# Changing a two-helix minibinder against a cyanobacterial S23 ribosomal protein

A lone tryptophan stands out in the mostly helical site studied here, among leucines, valines, alanines and charged side chains. The target was the S23 ribosomal protein from Cyanophyceae, possibly a single domain of it, and the binder was a 94-residue minibinder.

Target sequence: MSQFLTRKQRYIIDQLPIRLGGIAANLARVNSFGKNPKNSKLVASLLRESAWFIEWSAPDTSLEFALELVEIQRQIVRWLADWSRIWNDELEREIVLAKSQNWSESLLIRSGLLEP

Starting design: EEEEEEEEEEEEEELEELFRILLSGFLAMMKKAKKGGSGDALKVLYYFDPYFDAIEDLASKILKNFGLSPEKSKEYEEAAESILEFLRELREEA

Predicted complex (target, then binder):
């Protein structure tokens, strides 16, 4: 049954804290896998999936949380629109990794998955 | 030739998907501001400029790299008109 569902359909079945955790997990993986310069395509796909997850979860959050999520989405979109330049510039690449990790930690705290 | 055309088609599709994603975030904010009353409307208006800049930059990249078919140009114009109409409504409520 689940193998016939789209990615969106599988994602929105989960409750909001789990959905936000999925965003945080992908952003942590951006930092982890992005340390290897050969992982450009993988890192881009993790960012794109994070932007999709934000699209599919932000409507269900409070306004203030939604504003934070769409700021992340906006930055991801700007990076992906210029990805070759961003990834091939060591400084820009490190910024992607550092920001993604910070967003992941903030989202975990805000999602309620981390006690208290 | 075919390889170049395929790469341009893939890049165009990626930029268009990114535009759709960015618009979806803007629409989510608009919907929440509409529900939340004047205080929430002011919050959305405060953050609007950076988001609008991102929409404009991405639209410019699509235009610069690929041009727009009449169908896609109309689609983007309709999205822009919807955003402007919502902003008018939001300002009147604030």
């Amino acid at each position: 049954m689940s193998q016939f569902l789209t990615r969106k359909q599988r994602y929105i079945i989960d409750q909001l804290p789990i959905r936000l955790g999925g965003i945080a997990a992908n952003l942590a993986r951006v930092n982890s896998f992005g340390k290897n310069p050969k992982n450009s395509k993988l890192v881009a796909s993790l960012l794109r999936e994070s932007a999709w997850f934000i699209e599919w979860s932000a409507p269900d959050t409070s306004l203030e949380f939604a504003l934070e999520l769409v700021e992340i989405q906006r930055q991801i979109v700007r990076w992906l629109a210029d990805w070759s330049r961003i990834w091939n510039d060591e400084l820009e690449r490190e910024i992607v990794l550092a920001k993604s990790q910070n967003w992941s930690e903030s989202l975990l705290i805000r999602s309620g998955l981390l006690e208290p | 030739e075919e390889e170049e055309e395929e790469e341009e088609e893939e890049e165009e599709e990626e930029l268009e998907e990114l535009f759709r994603i960015l618009l979806s975030g803007f629409l989510a904010m608009m919907k929440k501001a509409k529900k939340g009353g004047s205080g929430d409307a002011l919050k959305v208006l405060y953050y609007f400029d950076p988001y609008f800049d991102a929409i404009e930059d991405l639209a410019s990249k699509i235009l610069k790299n690929f041009g727009l078919s009449p169908e896609k140009s109309k689609e983007y114009e309709e999205a822009a008109e919807s955003i402007l109409e919502f902003l008018r409504e939001l300002r009147e409520e604030a």

All structures and effects came from computation, and none from experiment.

At the start, binder helix 1 ran past the target's R48, W52 and E55 toward P59, while helix 2 followed the target from L63 to A81. Each variant was built on the best design so far, the incumbent, and compared with it.

## 1. L22A

Introducing L22A was predicted to lower binding sharply. The leucine, in helix 1, had rested against the target's R74 and V77, and with alanine the complex could not be modelled reliably. A methyl group was probably too short to fill that space.

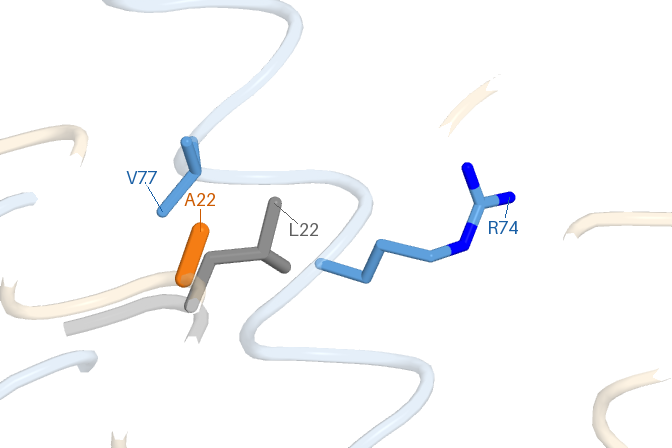
L22A near target R74 and V77, with the old side chain in gray, the new one in orange and target residues in blue. Each close-up shows one of several predicted models, with close polar atoms joined by dashes; the text follows the consensus of the predictions, so the two can differ.

## 2. L18H

L18H on the target: probable impairment, and a large one. This helix 1 leucine had covered the target's V77, L80 and A81. The variant gave no trustworthy binding arrangement, perhaps because a polar ring was a poor partner for so nonpolar a patch.

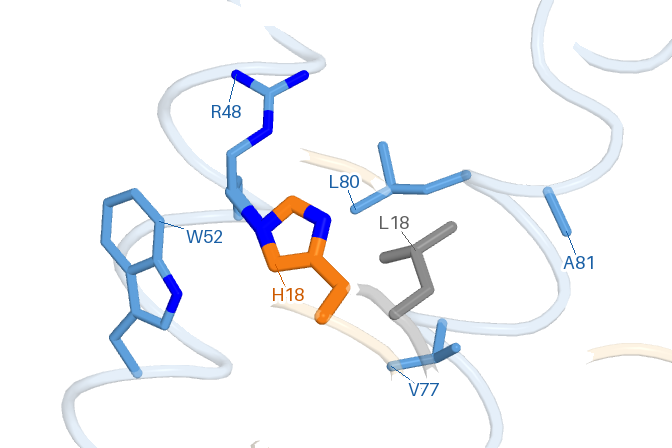
L18H with target R48, W52, V77, L80 and A81.

## 3. K43M

In the K43M variant, predicted recognition of the target was about equal to the incumbent's. The helix 2 lysine had touched the target's L63, and methionine reached L67 as well. The extra nonpolar contact brought no evident benefit, so K43 stayed.

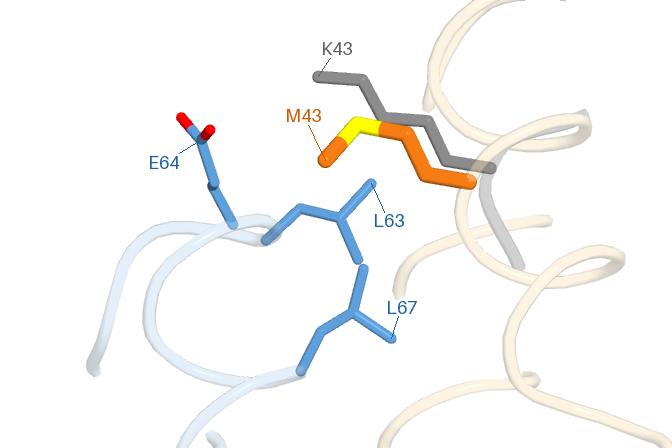
K43M with target L63, E64 and L67.

## 4. S24R and D57Y

After S24R and D57Y together, the binder was predicted to bind tighter. In helix 1, serine had merely touched the target's E55, whereas arginine added a salt bridge, and binder R20 lost its own bridge to that glutamate. In helix 2, D57 had been paired with the target's R78. Tyrosine instead lay against R78 and D82 and hydrogen-bonded to D82.

Nearby, binder L58 came to touch the target's A81, and K61 traded its packing there for a hydrogen bond to the A81 backbone. Binder K32 lost its packing against target P59. This variant alone could not divide the credit between the changes, and both were carried forward in the new incumbent.

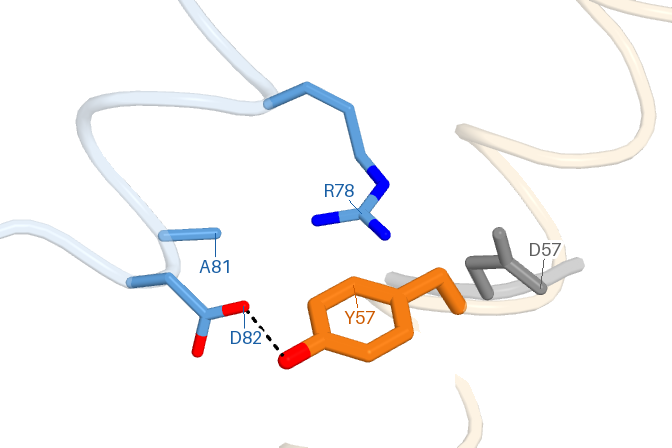
D57Y with target R78, A81 and D82.

## 5. R24Y

Introducing R24Y was expected to lower binding. Arginine had formed a salt bridge with the target's E55, while tyrosine made no lasting contact with the target. Binder Y57 also lost its packing against D82. An uncharged ring apparently could not replace a long, positive side chain opposite the glutamate.

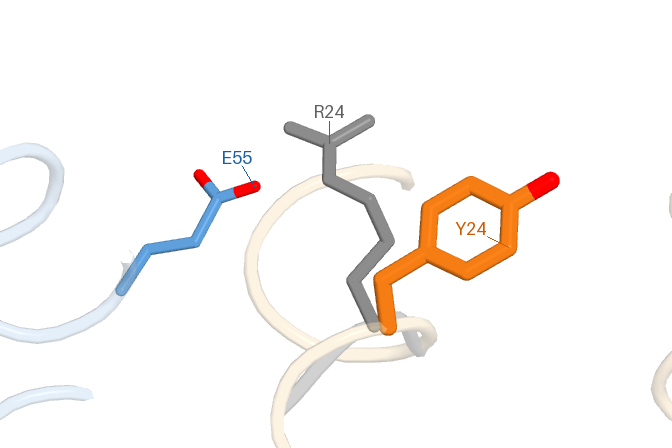
R24Y with target E55.

## 6. R24K and Y57Q

R24K with Y57Q on the target: probable severe impairment. The incumbent's links from R24 to target E55 and from Y57 to target R78 and D82 gave way to an uncertain complex. Lysine kept the charge and glutamine could still form hydrogen bonds, but the guanidinium group and the ring were gone. Either loss, or both, could have been responsible.

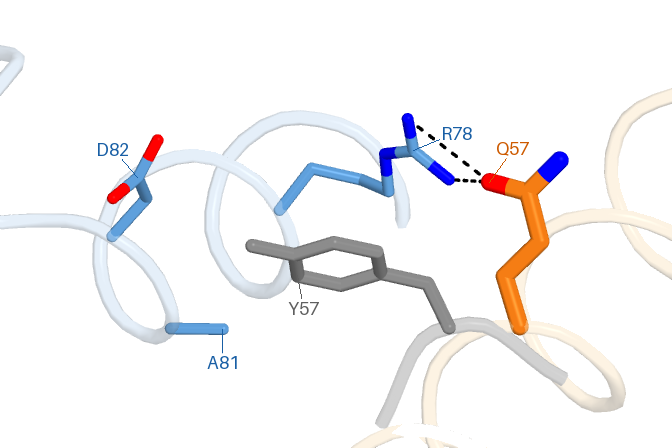
Y57Q with target R78, A81 and D82.

## 7. Y47R

In the Y47R variant, computed recognition of the target roughly matched the incumbent's. Tyrosine and arginine both leaned on the target's L67 from helix 2, suggesting that arginine's hydrocarbon stem could stand in for the ring. With no clear gain, Y47 was retained.

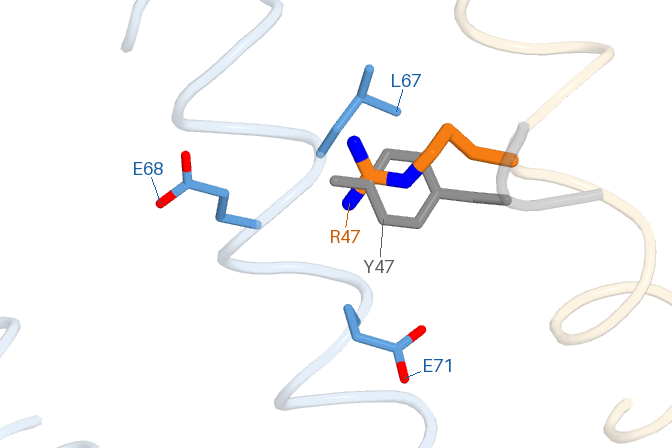
Y47R with target L67, E68 and E71.

## 8. K61I

After K61I, the binder was expected to bind more loosely. In the incumbent, this helix 2 lysine donated a hydrogen bond to the target's A81 backbone and formed a salt bridge with D82. Isoleucine could do neither and only grazed A81. Binder Y57 also lost its hold on D82, so the lysine may have helped position its neighbour.

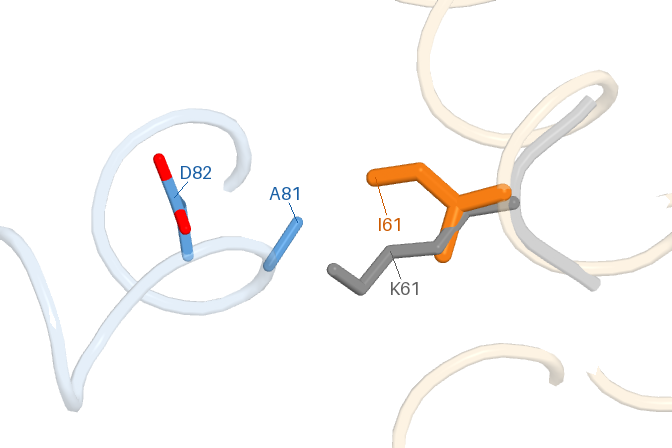
K61I with target A81 and D82.

## 9. L58Y

Introducing L58Y was predicted to weaken binding greatly. Leucine had sat against the target's A81 from helix 2, and with tyrosine no dependable placement of the binder emerged. The larger ring may have crowded the target or the binder's own helices.

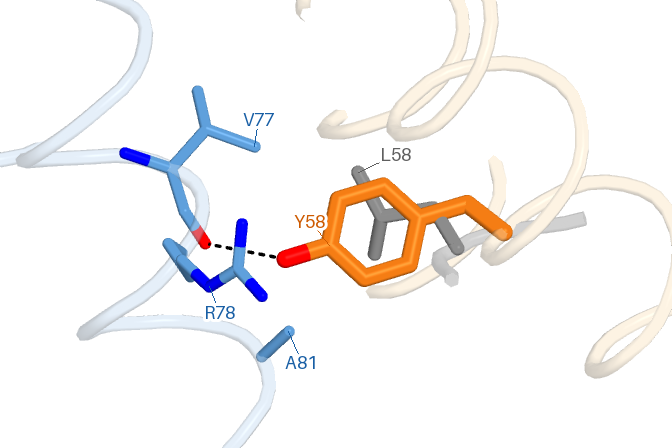
L58Y with target V77, R78 and A81.

## 10. L22Y

L22Y on the target: probable impairment, by a wide margin. Leucine's contacts with target R74 and V77 were replaced by a complex too uncertain to interpret. With both alanine and tyrosine faring badly, the position seemed to need a nonpolar side chain of about leucine's size.

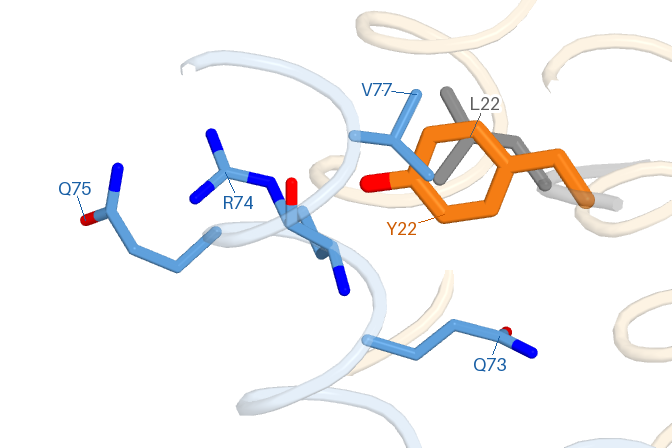
L22Y with target Q73, R74, Q75 and V77.

## 11. K32M

In the K32M variant, modelled recognition of the target was on a par with the incumbent's. The helix 1 lysine had hydrogen-bonded to the backbone of the target's P59 and T61 while touching L63 and A66. Methionine gave up those bonds, kept the packing and added P59. The trade appeared to be even, and K32 remained.

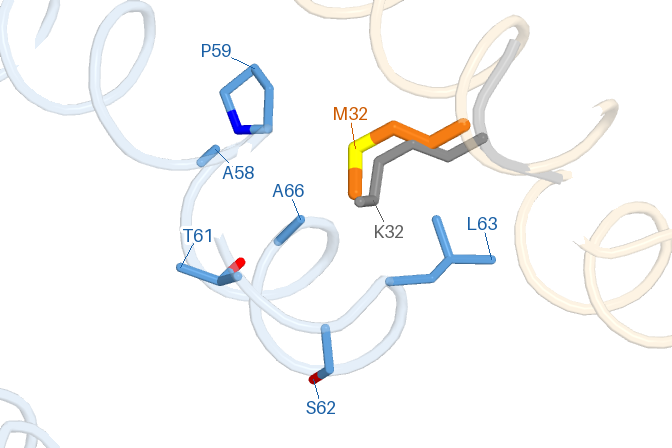
K32M with target A58, P59, T61, S62, L63 and A66.

## 12. L18A

After L18A, the binder was predicted to bind less tightly. Leucine had spanned the target's R48, V77, L80 and A81, but alanine reached only V77. Binder E17 and I21 gained packing against target W52 and V77 respectively, without making up the deficit. The penalty was milder than for histidine on the starting design, suggesting that underfilling this patch cost less than placing a polar ring in it.

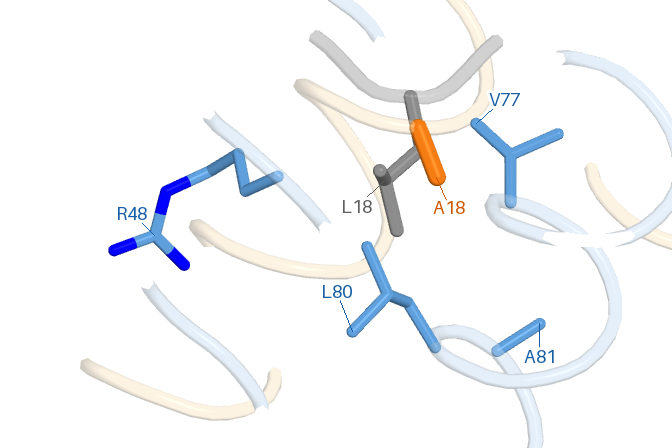
L18A with target R48, V77, L80 and A81.

## 13. L58I

Introducing L58I was expected to leave binding essentially intact. Isoleucine preserved leucine's contact with the target's A81. Set beside the tyrosine result, this suggested that the position tolerated different branching but not a large polar ring. The incumbent kept L58.

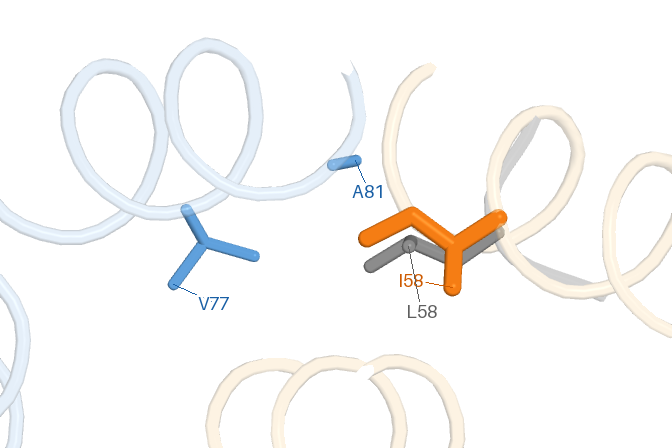
L58I with target V77 and A81.

## 14. Y57D

Y57D on the target: probable major impairment. Restoring the original aspartate recovered the salt bridge with target R78, but removed tyrosine's packing against R78 and D82 and its hydrogen bond to D82. Binder L58 also drew away from A81.

Because R24 was still present, this variant isolated the value of Y57. A ring that both covered the arginine and bonded to the aspartate seemed to suit the site better than a short acid, which might also have been repelled by D82.

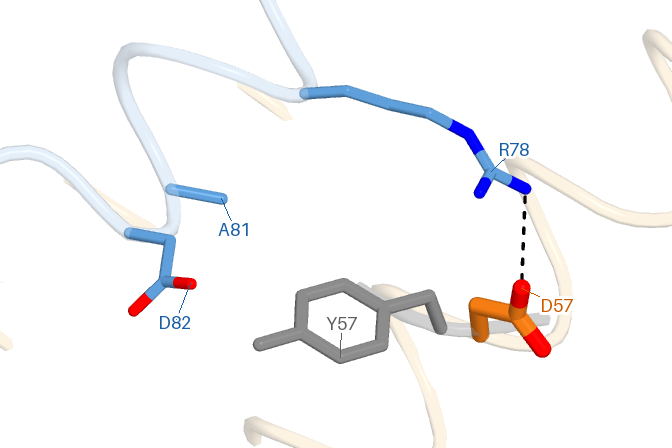
Y57D with target R78, A81 and D82.

## 15. A28F

In the A28F variant, predicted recognition of the target was improved over the incumbent. The helix 1 alanine had made no persistent contact, whereas phenylalanine reached the target's A58, P59, A66 and V70. The ring probably filled a vacant nonpolar hollow beside the target's loop.

Binder K32 gained contact with target S62, while L22 lost R74 and D40 lost L63. A28F was carried forward with R24 and Y57.

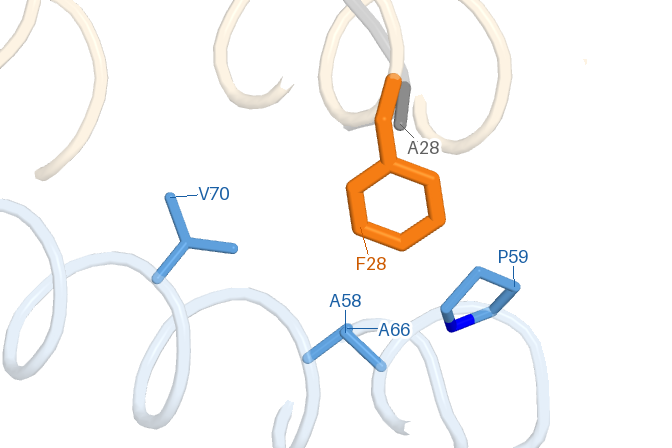
A28F with target A58, P59, A66 and V70.

## 16. K61G

After K61G, the binder was predicted to bind far more loosely. Glycine lost the lysine's bonds to the target's A81 backbone and D82, and Y57 again lost its hydrogen bond to D82. Contacts shifted elsewhere too: binder L22, D40 and Y57 gained target R74, L63 and A81 respectively, while K32 lost S62 and Y47 lost E68.

Both replacements of K61 thus pointed to its amino group as important. Glycine may also have destabilized helix 2.

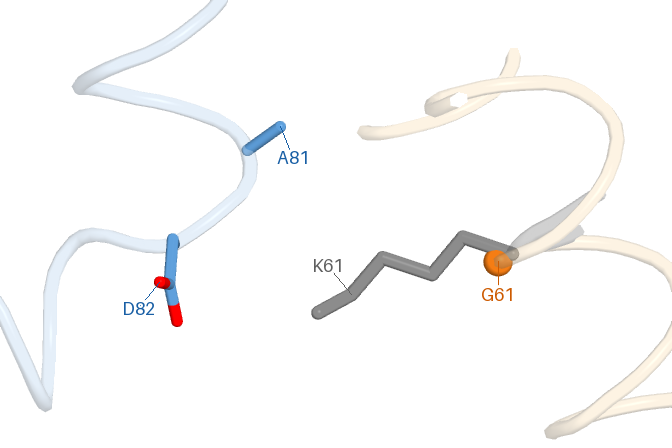
K61G with target A81 and D82.

## 17. Y51L

Introducing Y51L was predicted to raise binding. The helix 2 tyrosine had lain against the target's V70 and R74 and hydrogen-bonded to Q73. Leucine kept the packing without the bond. Binder L22 regained R74, while L58 lost A81.

The smaller side chain may have let the helices settle better against the target, though the contacts did not fully explain the gain. This variant became the incumbent.

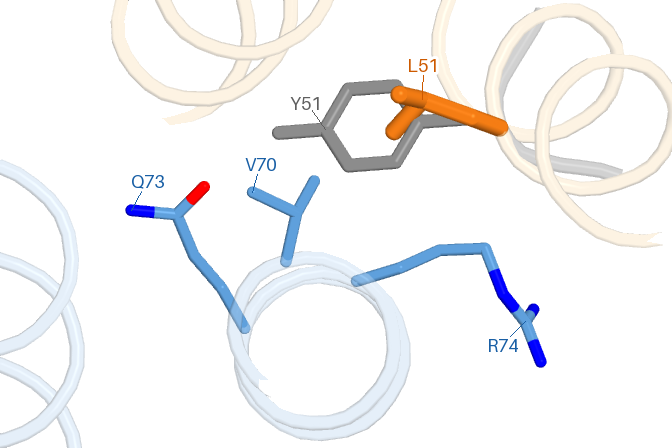
Y51L with target V70, Q73 and R74.

## 18. P50G and A54L

P50G with A54L on the target: probable impairment, and a steep one. In helix 2, proline had rested on the target's R74, whereas glycine only brushed R74 and R78. Leucine kept alanine's contacts with those arginines and added V77. Binder Y47 gained target V70 but lost E68, while L22 lost R74 and K43 lost E64.

Glycine may have loosened the helix, or leucine may have wedged the surfaces apart. The two effects could not be separated.

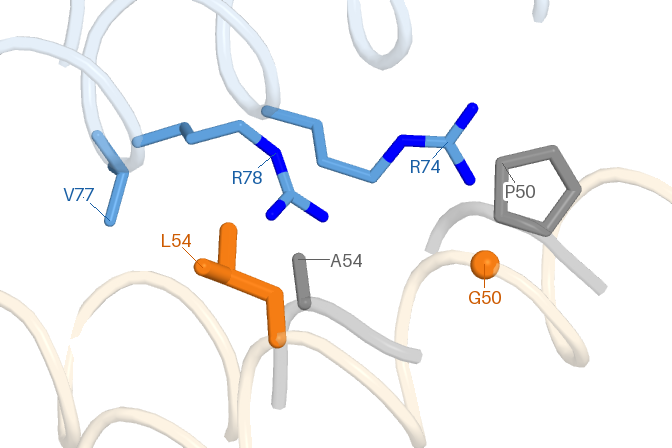
A54L and P50G with target R74, V77 and R78.

## 19. L18H

In the L18H variant, now built on the later incumbent, predicted recognition of the target was much poorer. This time the complex could be read: histidine touched target V77 and L80 but lost leucine's contact with A81. The changes accumulated elsewhere did not rescue it, consistent with a mismatch between a polar ring and a nonpolar patch.

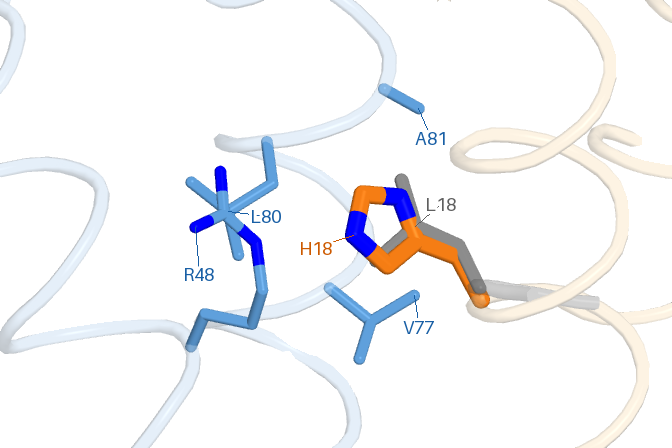
L18H with target R48, V77, L80 and A81.

## The resulting design

The best design overall was variant 17, carrying S24R, A28F, Y51L and D57Y. It was predicted to bind far better than the starting design, and its interface was modelled with confidence.

Final design: EEEEEEEEEEEEEELEELFRILLRGFLFMMKKAKKGGSGDALKVLYYFDPLFDAIEYLASKILKNFGLSPEKSKEYEEAAESILEFLRELREEA

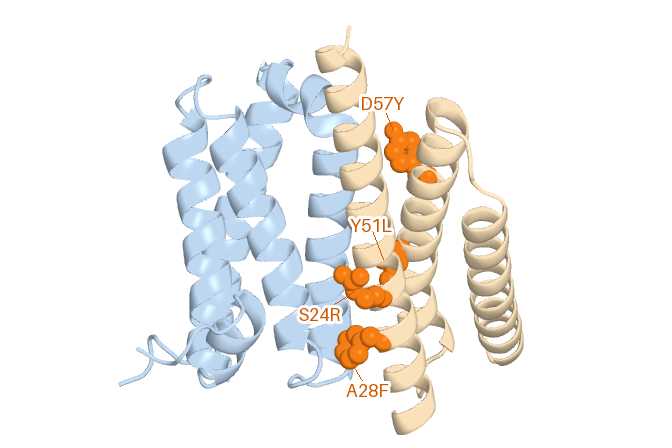
The final complex, with the target in pale blue, the binder in pale orange and side chains that differ from the start as orange spheres.

## What this target wants from a binder

The predictions favored a closely fitted nonpolar centre. Binder L18 covered target V77, L80 and A81, and L22 and L51 met R74 along with V77 and V70 respectively. Leucine was the best residue tried at all three positions. A large aromatic ring was favored at binder position 28, against target A58, P59 and A66.

Around that centre, the predictions favored arginine at binder position 24 opposite target E55, tyrosine at 57 across R78 and D82, and lysine at 61 for D82 and the A81 backbone. The target's W52 was held by binder E17 and I21, which were never varied. Methionine at binder position 32 or 43, arginine at 47 and isoleucine at 58 were tolerated without gain.

The predictions argued against shrinking L18 or L22, placing histidine at 18 or tyrosine at 22, 24 or 58, returning aspartate to 57, and removing the amino group at 61. The pairs R24K with Y57Q and P50G with A54L were also disfavored. Throughout, fit appeared to matter more than simply adding a contact or keeping a hydrogen bond.